Side-chain replacements in a minibinder against PduM

The site on PduM, a microcompartment protein from Gammaproteobacteria, poses a twofold chemical problem. A strand offers backbone groups that need hydrogen-bond partners, while the helices beside it present a largely nonpolar surface, ranging from small alanines to a bulky tryptophan. A binder has to align with the strand and cover this uneven surface at the same time.

Target sequence: IRSLLCHYASLRIVQVDFPLLEQLAGQRALAAAGCALHEAMAWGVRVQLTLLPALLPALAVKKLARLPLTFSDPLGQPVRLHAASVLTYADVARFSGGYLVLRRRPIITALAREAAVARHVQLIKQE

Starting binder sequence: DAKMEFTLTKEPNGDLKAKAKVGDMTLTVYVSASSGDVEVDASKVSKISEDYIPMIILVFLIVSAFVSKEVKEKLKKELIELLKKAQ

The predicted pose of the binder on its target:
Amino acid sequence: IRSLLCHYASLRIVQVDFPLLEQLAGQRALAAAGCALHEAMAWGVRVQLTLLPALLPALAVKKLARLPLTFSDPLGQPVRLHAASVLTYADVARFSGGYLVLRRRPIITALAREAAVARHVQLIKQE
Amino acid sequence: DAKMEFTLTKEPNGDLKAKAKVGDMTLTVYVSASSGDVEVDASKVSKISEDYIPMIILVFLIVSAFVSKEVKEKLKKELIELLKKAQ
């Protein structure tokens, strides 16, 4: 039964708030919702979280990028996390549309900036 | 061949809507933020295999993680009623 759940289960949560994101990143004590999501991920459930774009600059990119979850905006555009300090052309060129959320103090090459414009990828810097 | 797709939406007014497809069964759980009322609607529940019972329970466990203690009790009662219909 657990193996069936792992292969065929997906969970999408719409309108995730910041306290839940802090719980998942380990920056806040776990409450029931954070515990439930960690358990789902441990079972192999495909967890998808919908985020308002206003939350993107505050994401704990390095910690969230380690978790087996995916992110999108309310319109379904993908939100991708880039945990490495340098953003290169190759990092951007494989995407089209959506968001690429960078860690603090990123190094963004000129070619990466050009690729983001050409492919309509929104680069989001942390504050 | 069990397949479950589950979406949980928190409305701006605080209401929760959970929609799940569990095999051929469609399950909707709605929780009113203002009244705490719980509404459960399920189609084809009498046709599901016993193998799907853990998936139904998972839906309720996840929904319960986002609601108050009083609403958790209402959800538990609704789960029991649904499971009686499934078996």

In the 87-residue starting design, M4, F6 and L8 of the binder's first strand pair with the backbone of target Y8, S10, R12 and V14. The binder's first helix, from P54 to F66, lies across the nonpolar surface. All structures here are computed, and each effect on binding is a judgment drawn from a prediction model's rating of the interface, not a measurement.

Each candidate is made from the best design so far, called the baseline. Residues belong to the binder unless marked as the target's.

1. The first candidate combines K10→T on the strand with M55→T and A65→L on the helix. K10 grazes target V14 and Q15, M55 rests on target L4 and L5, and A65 meets target A32. Predicted binding is reduced, and no reliable pose emerges. Threonine may cover the leucines poorly, or the larger residue at 65 may crowd the target helix.

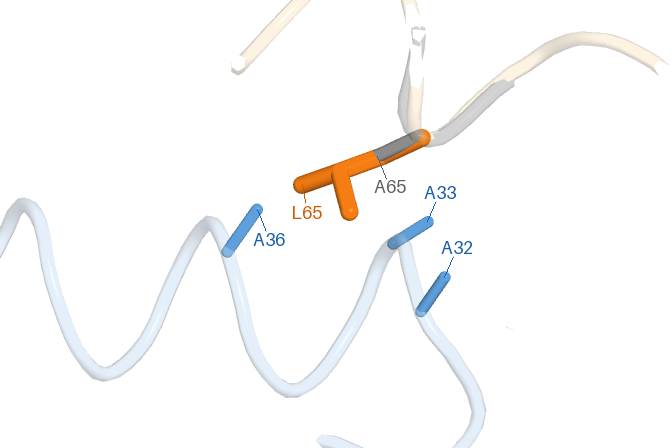
A65→L, overlaid on the baseline pose, with the old side chain gray, the new one orange, and target A32, A33 and A36 blue. In every panel, a dashed line is a polar contact in that particular model; the text follows the consensus of the predictions, so the two can differ.

2. T9→E changes a strand residue lying against target V14, and L61→F changes a helix residue with no persistent target contact. The candidate outperforms the baseline in silico by a wide margin, and both replacements are carried forward. E9 still meets target V14, while F61 reaches target A36, E39 and W43, and F66 gains target L20. The aromatic ring probably fills space that leucine leaves open, although its effect is not separated from that of E9.

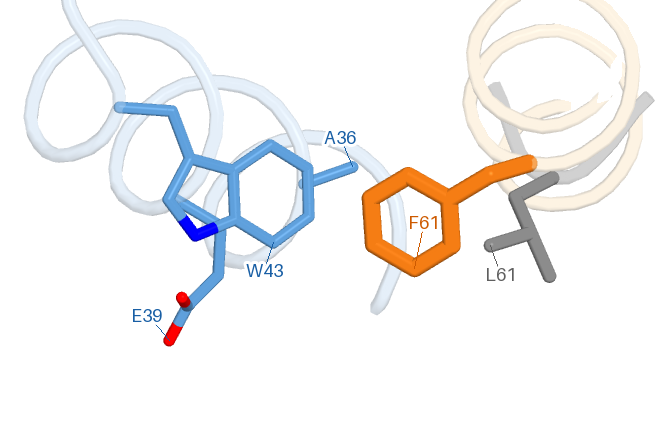
L61→F with target A36, E39 and W43.

3. M4→F, K10→L and F66→Y are made together. M4 pairs with the target strand and touches target A9, K10 skims target V14 and Q15, and F66 sits among target I13, L20 and A33. The calculation strongly disfavors the set. The binder cannot be placed with confidence, perhaps because a rigid ring fits poorly at 4 or because the tyrosine hydroxyl enters nonpolar surroundings.

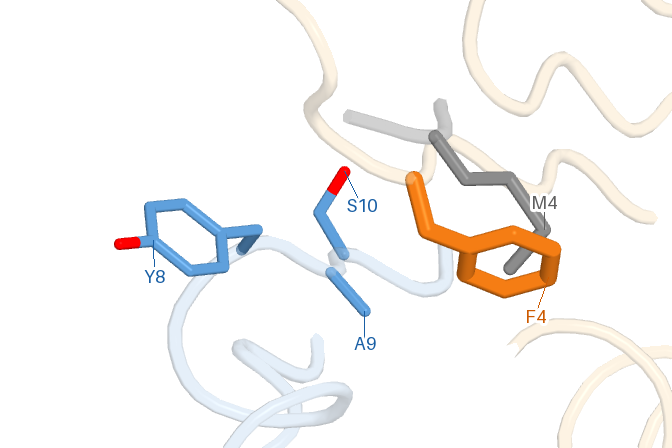
M4→F with target Y8, A9 and S10.

4. On the helix, I62→V shortens a side chain touching target L11 and A36, while F66→Y adds a hydroxyl near target I13, L20 and A33. The pair is predicted to be very harmful, and its pose is uncertain. F66→Y is shared with candidate 3, which casts suspicion on the hydroxyl, but thinner packing at 62 could also contribute.

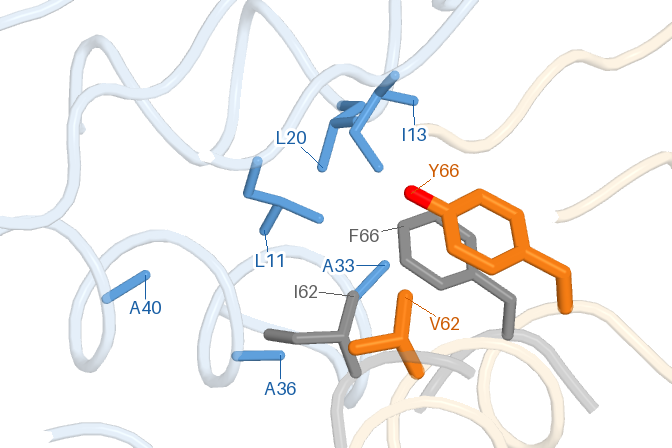
F66→Y and I62→V with target L11, I13, L20, A33, A36 and A40.

5. This candidate carries D1→Y, L8→I and P54→T. Terminal D1 brushes target Y8, L8 forms backbone hydrogen bonds with target R12 and V14, and P54 rests on target I1. It is far inferior by the score. The strand pairing survives, and Y1, I8 and I57 settle against target Y8, I13 and I1, respectively. However, T54 only grazes the target, L58 loses target W43, I62 loses target A36, and F66 loses target L20. Loosening along the helix appears to outweigh the gains.

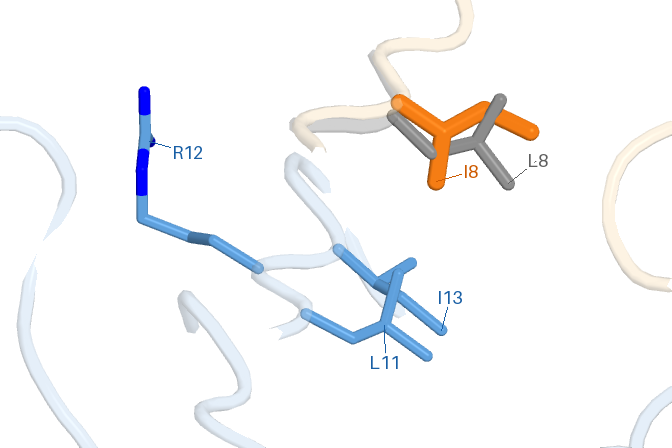
L8→I with target L11, R12 and I13.

6. F6→Y and T7→W enlarge neighboring strand residues. F6 pairs with target S10 and R12 and covers target L11, whereas T7 has only glancing contact with target R12 and V14. Predicted binding is sharply reduced, with no dependable pose. A buried hydroxyl at 6 or a bulky indole at 7 could disturb the strand pairing.

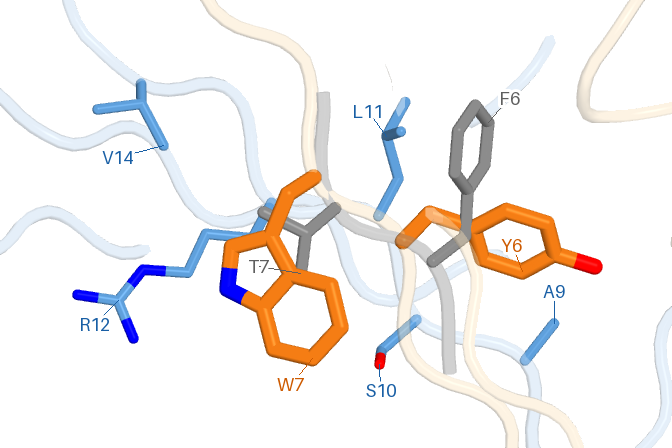
F6→Y and T7→W with target A9, S10, L11, R12 and V14.

7. F6→I replaces the ring over target L11, and F61→M replaces the ring against target A36, E39 and W43. The candidate greatly underperforms in silico. I6 preserves the contacts of F6, but M61 retains only a light touch on target W43, while I62 and F66 lose target A36 and L20, respectively. This pattern points to the missing ring at 61 as the likelier cause.

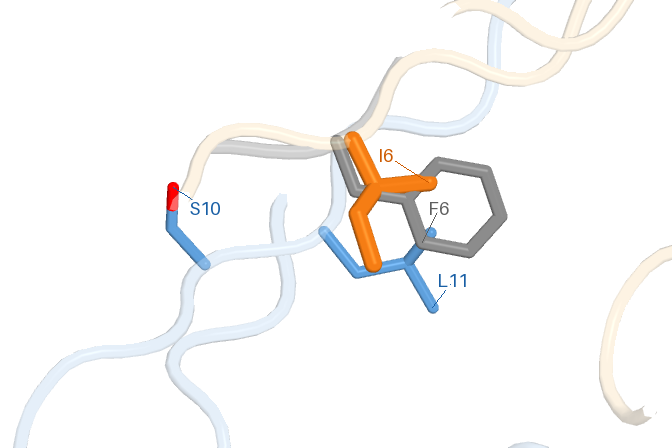
F6→I with target S10 and L11.

8. T7→G and L8→E alter the strand opposite target R12 and V14, which T7 skims and L8 engages through its backbone. The calculation heavily disfavors the pair and gives no trustworthy placement. Glycine makes a strand more flexible, and glutamate brings charge to a formerly nonpolar position, so either might undermine the pairing.

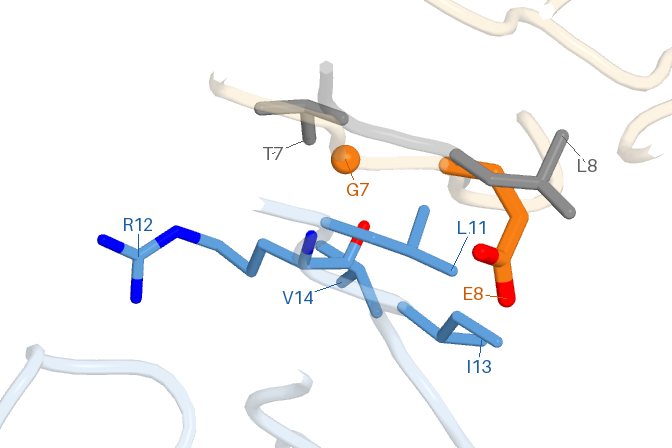
L8→E and T7→G, overlaid on the baseline pose, with target L11, R12, I13 and V14.

9. M4→I introduces a branched side chain at the paired strand position touching target A9, and A65→Q lengthens the helix residue facing target A32. Together they are predicted to be very harmful, leaving the binding geometry unresolved. As in candidate 1, a larger residue may lack room at 65, though the loss of flexible methionine is also a plausible cause.

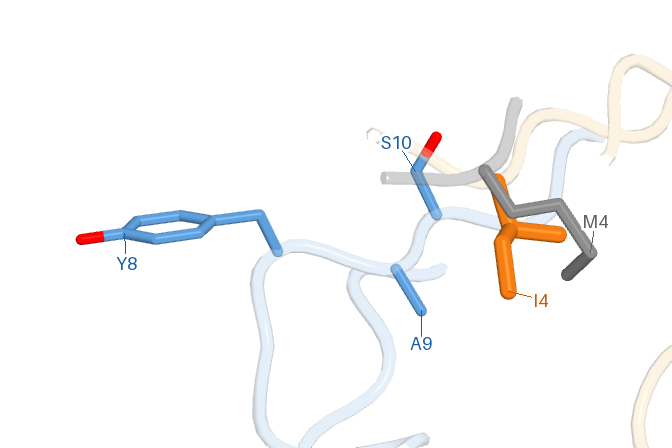
M4→I with target Y8, A9 and S10.

10. L8→G removes the side chain from the residue paired with target R12 and V14, and I62→V trims the one touching target L11 and A36. The result is far inferior by the score. No convincing complex forms in the model, possibly because less nonpolar bulk remains to support the strand and helix.

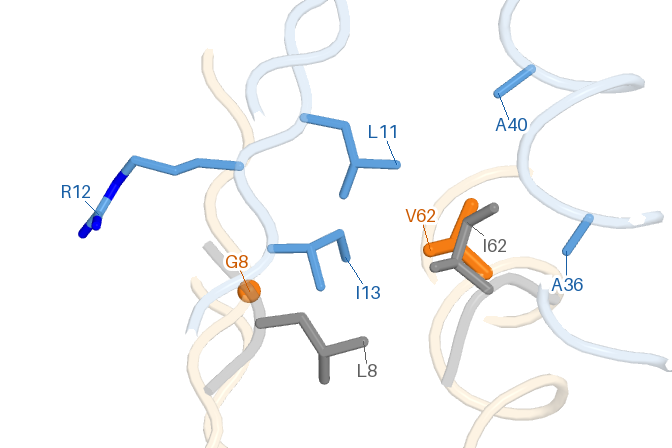
L8→G and I62→V with target L11, R12, I13, A36 and A40.

11. L8→A, again opposite target R12 and V14, accompanies M55→H on the helix, where methionine in this baseline lies against target Y8. Predicted binding is greatly reduced, and the pose is again uncertain. Alanine can make the same backbone bonds as leucine, so the cause may be lost side-chain packing at 8, the more polar ring at 55, or both.

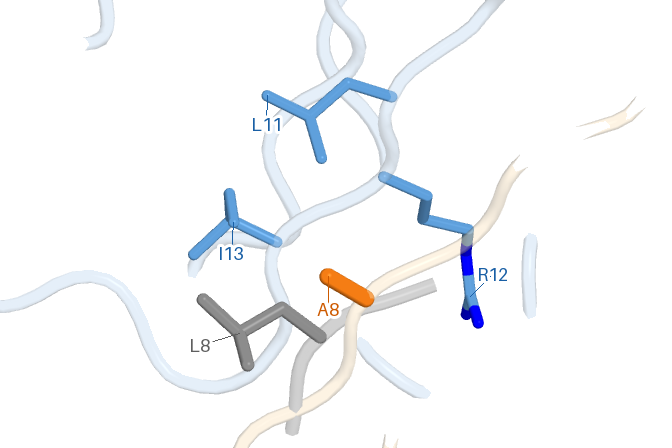
L8→A with target L11, R12 and I13.

12. F6→L, D37→E and L58→F are combined. F6 covers target L11, D37 on the fourth strand has no lasting target contact, and L58 on the helix meets target W43. The calculation favors this candidate, which becomes the baseline. L6 keeps the backbone bonds and the contact with target L11, E37 stays out of the interface, and F58 spans target L5, A40, W43 and V45. That broader coverage is the likeliest source of the gain, perhaps accommodated by the smaller residue at 6.

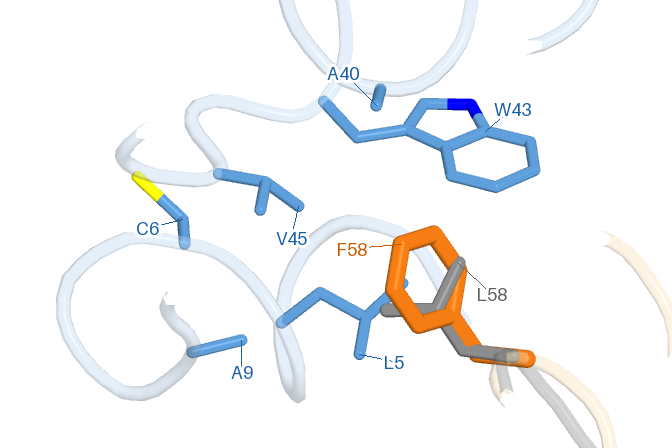
L58→F with target L5, C6, A9, A40, W43 and V45.

13. A2→E changes a loop residue touching target A9, and L6→R changes the paired strand residue over target L11. In silico, the candidate underperforms severely and has no well-defined pose. Both replacements put charge at nonpolar contacts, and burying arginine against leucine is likely to be especially costly.

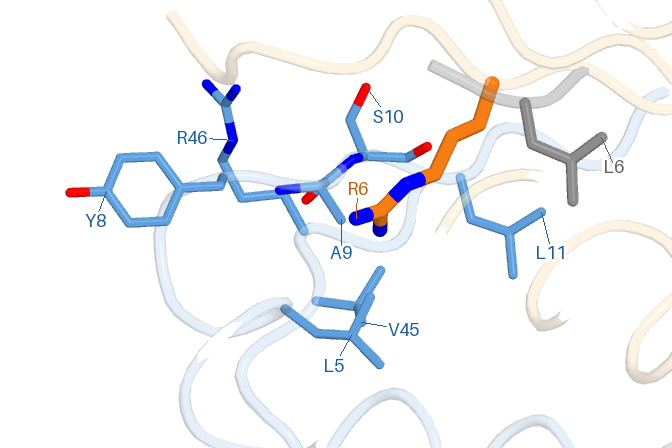
L6→R, overlaid on the baseline pose, with target L5, Y8, A9, S10, L11, V45 and R46.

14. K3→Y and K10→W exchange lysines for aromatic residues. K3, in the opening loop, lies against target Y8 and bonds to its backbone, while K10 grazes target V14 and Q15. Predicted binding is essentially unchanged, so the baseline stays. Y3 reproduces the contacts of lysine, and W10 reaches target I13. That added contact brings no evident benefit, perhaps because it lies at the rim.

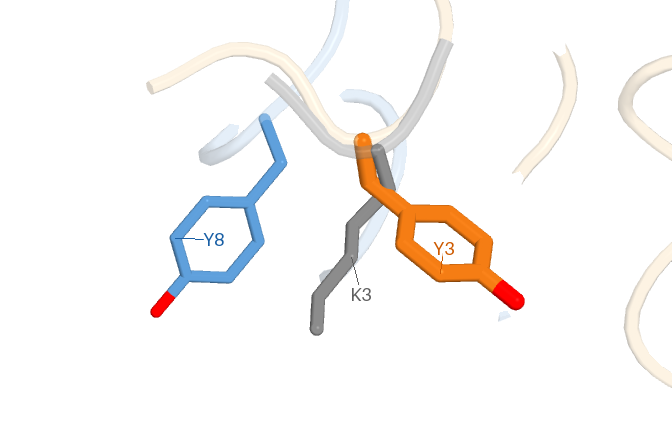
K3→Y with target Y8.

15. E9→V and D51→N each remove a negative charge, one on the strand against target V14 and the other on the helix just touching target L4. The pair is predicted to be harmless but offers no advantage, and it is not retained. Both contacts persist, suggesting that neither charge matters much and that F61 explains most of the gain in candidate 2.

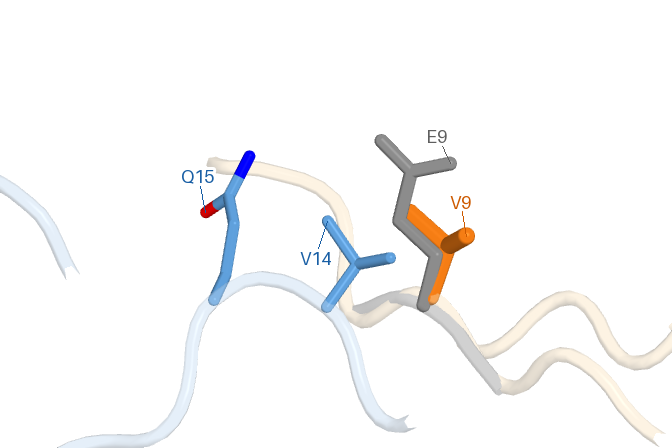
E9→V with target V14 and Q15.

16. E5→I and L8→M on the strand join F58→Y on the helix. E5 brushes target S10, L8 pairs with target R12 and V14, and F58 covers target L5, A40, W43 and V45. The calculation strongly disfavors the combination. I5 and M8 pack against target S10 and I13, respectively, but Y58 merely skims target A40 and V45. Packing is also lost between K3 and target Y8, P54 and target L4, and F61 and target A36. The hydroxyl may be unseating the helix from its nonpolar patch.

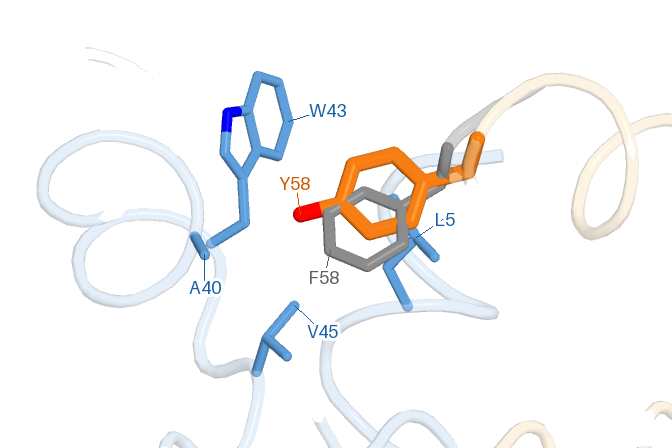
F58→Y with target L5, A40, W43 and V45.

17. K3→P places proline at the loop position that bonds to and rests on target Y8, while P54→A removes it from the helix beside target I1 and L4. Predicted binding is improved, and both replacements enter the baseline. P3 loses the backbone bond and only grazes target Y8, and A54 keeps target L4 alone. F58 also loses target A40 and W43, and I62 loses target A36. These contacts do not explain the gain; a stiffer loop or a more regular helix is one possibility.

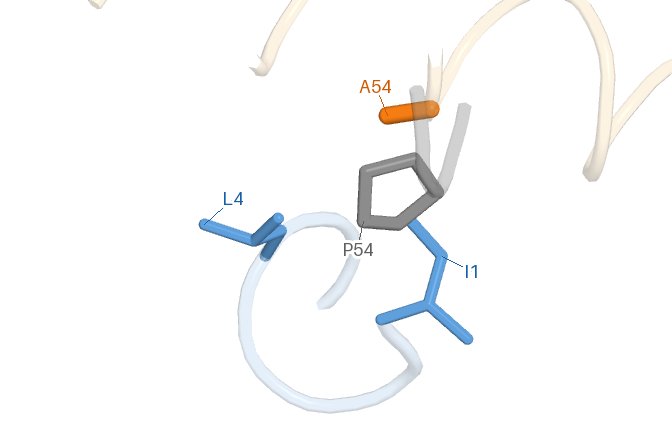
P54→A with target I1 and L4.

18. L8→I, A54→T and F58→Y are applied together. L8 pairs with target R12 and V14, A54 touches target L4, and F58 lies on target L5 and V45. The candidate is inferior by the score. I8 keeps the pairing and adds target L11, and T54 still meets target L4. Y58, however, moves to target A9 and hydrogen-bonds to the backbone of target S10. The new bond may not repay the loss of the ring's nonpolar contacts, although the other replacements could share the cost.

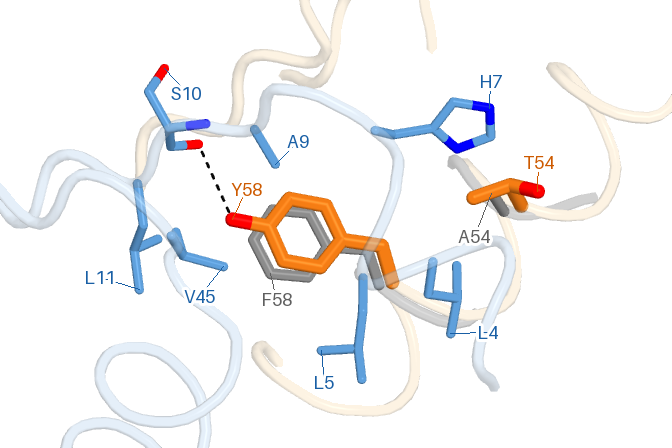
F58→Y and A54→T with target L4, L5, H7, A9, S10, L11 and V45.

The best design overall is candidate 17, with a confidently modelled interface and predicted binding far better than that of the start. It carries K3→P, F6→L, T9→E, D37→E, P54→A, L58→F and L61→F.

Final binder sequence: DAPMELTLEKEPNGDLKAKAKVGDMTLTVYVSASSGEVEVDASKVSKISEDYIAMIIFVFFIVSAFVSKEVKEKLKKELIELLKKAQ

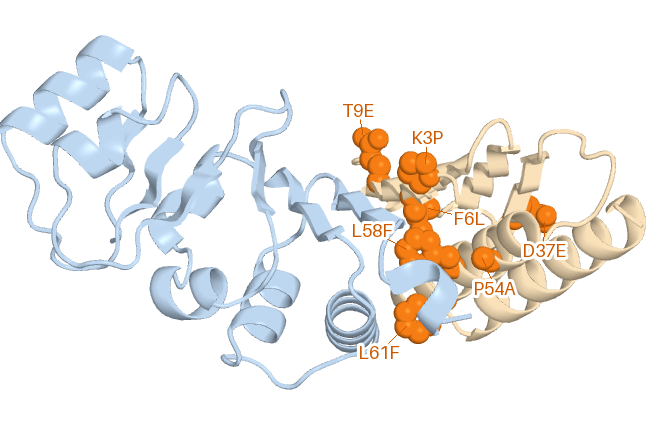
The final complex, with the target pale blue, the binder pale orange, and side chains that differ from the start shown as orange spheres.

The predictions favor a binder that pairs a strand with the backbone from target Y8 to V14 and supports it with nonpolar side chains. M4 covers target L5 and A9, leucine or phenylalanine at 6 covers target L11, and leucine is preferred at 8, where every replacement appears in a disfavored candidate. Positions 3 and 9 accept varied chemistry.

On the helix, the predictions favor phenylalanine at 58 against target L5 and V45, at 61 against target A36, E39 and W43, and at 66 against target I13, L20 and A33. I57 and I62 add packing on target I1 and L11, respectively, and alanines at 54 and 65 suit the close approach to target L4 and A32. The features to avoid, all inferred from combined replacements, are tyrosine at 6, 58 or 66, charge at 6 or 8, smaller residues at 8 or 62, threonine at 54, more polar residues in place of M55, and added bulk at 65.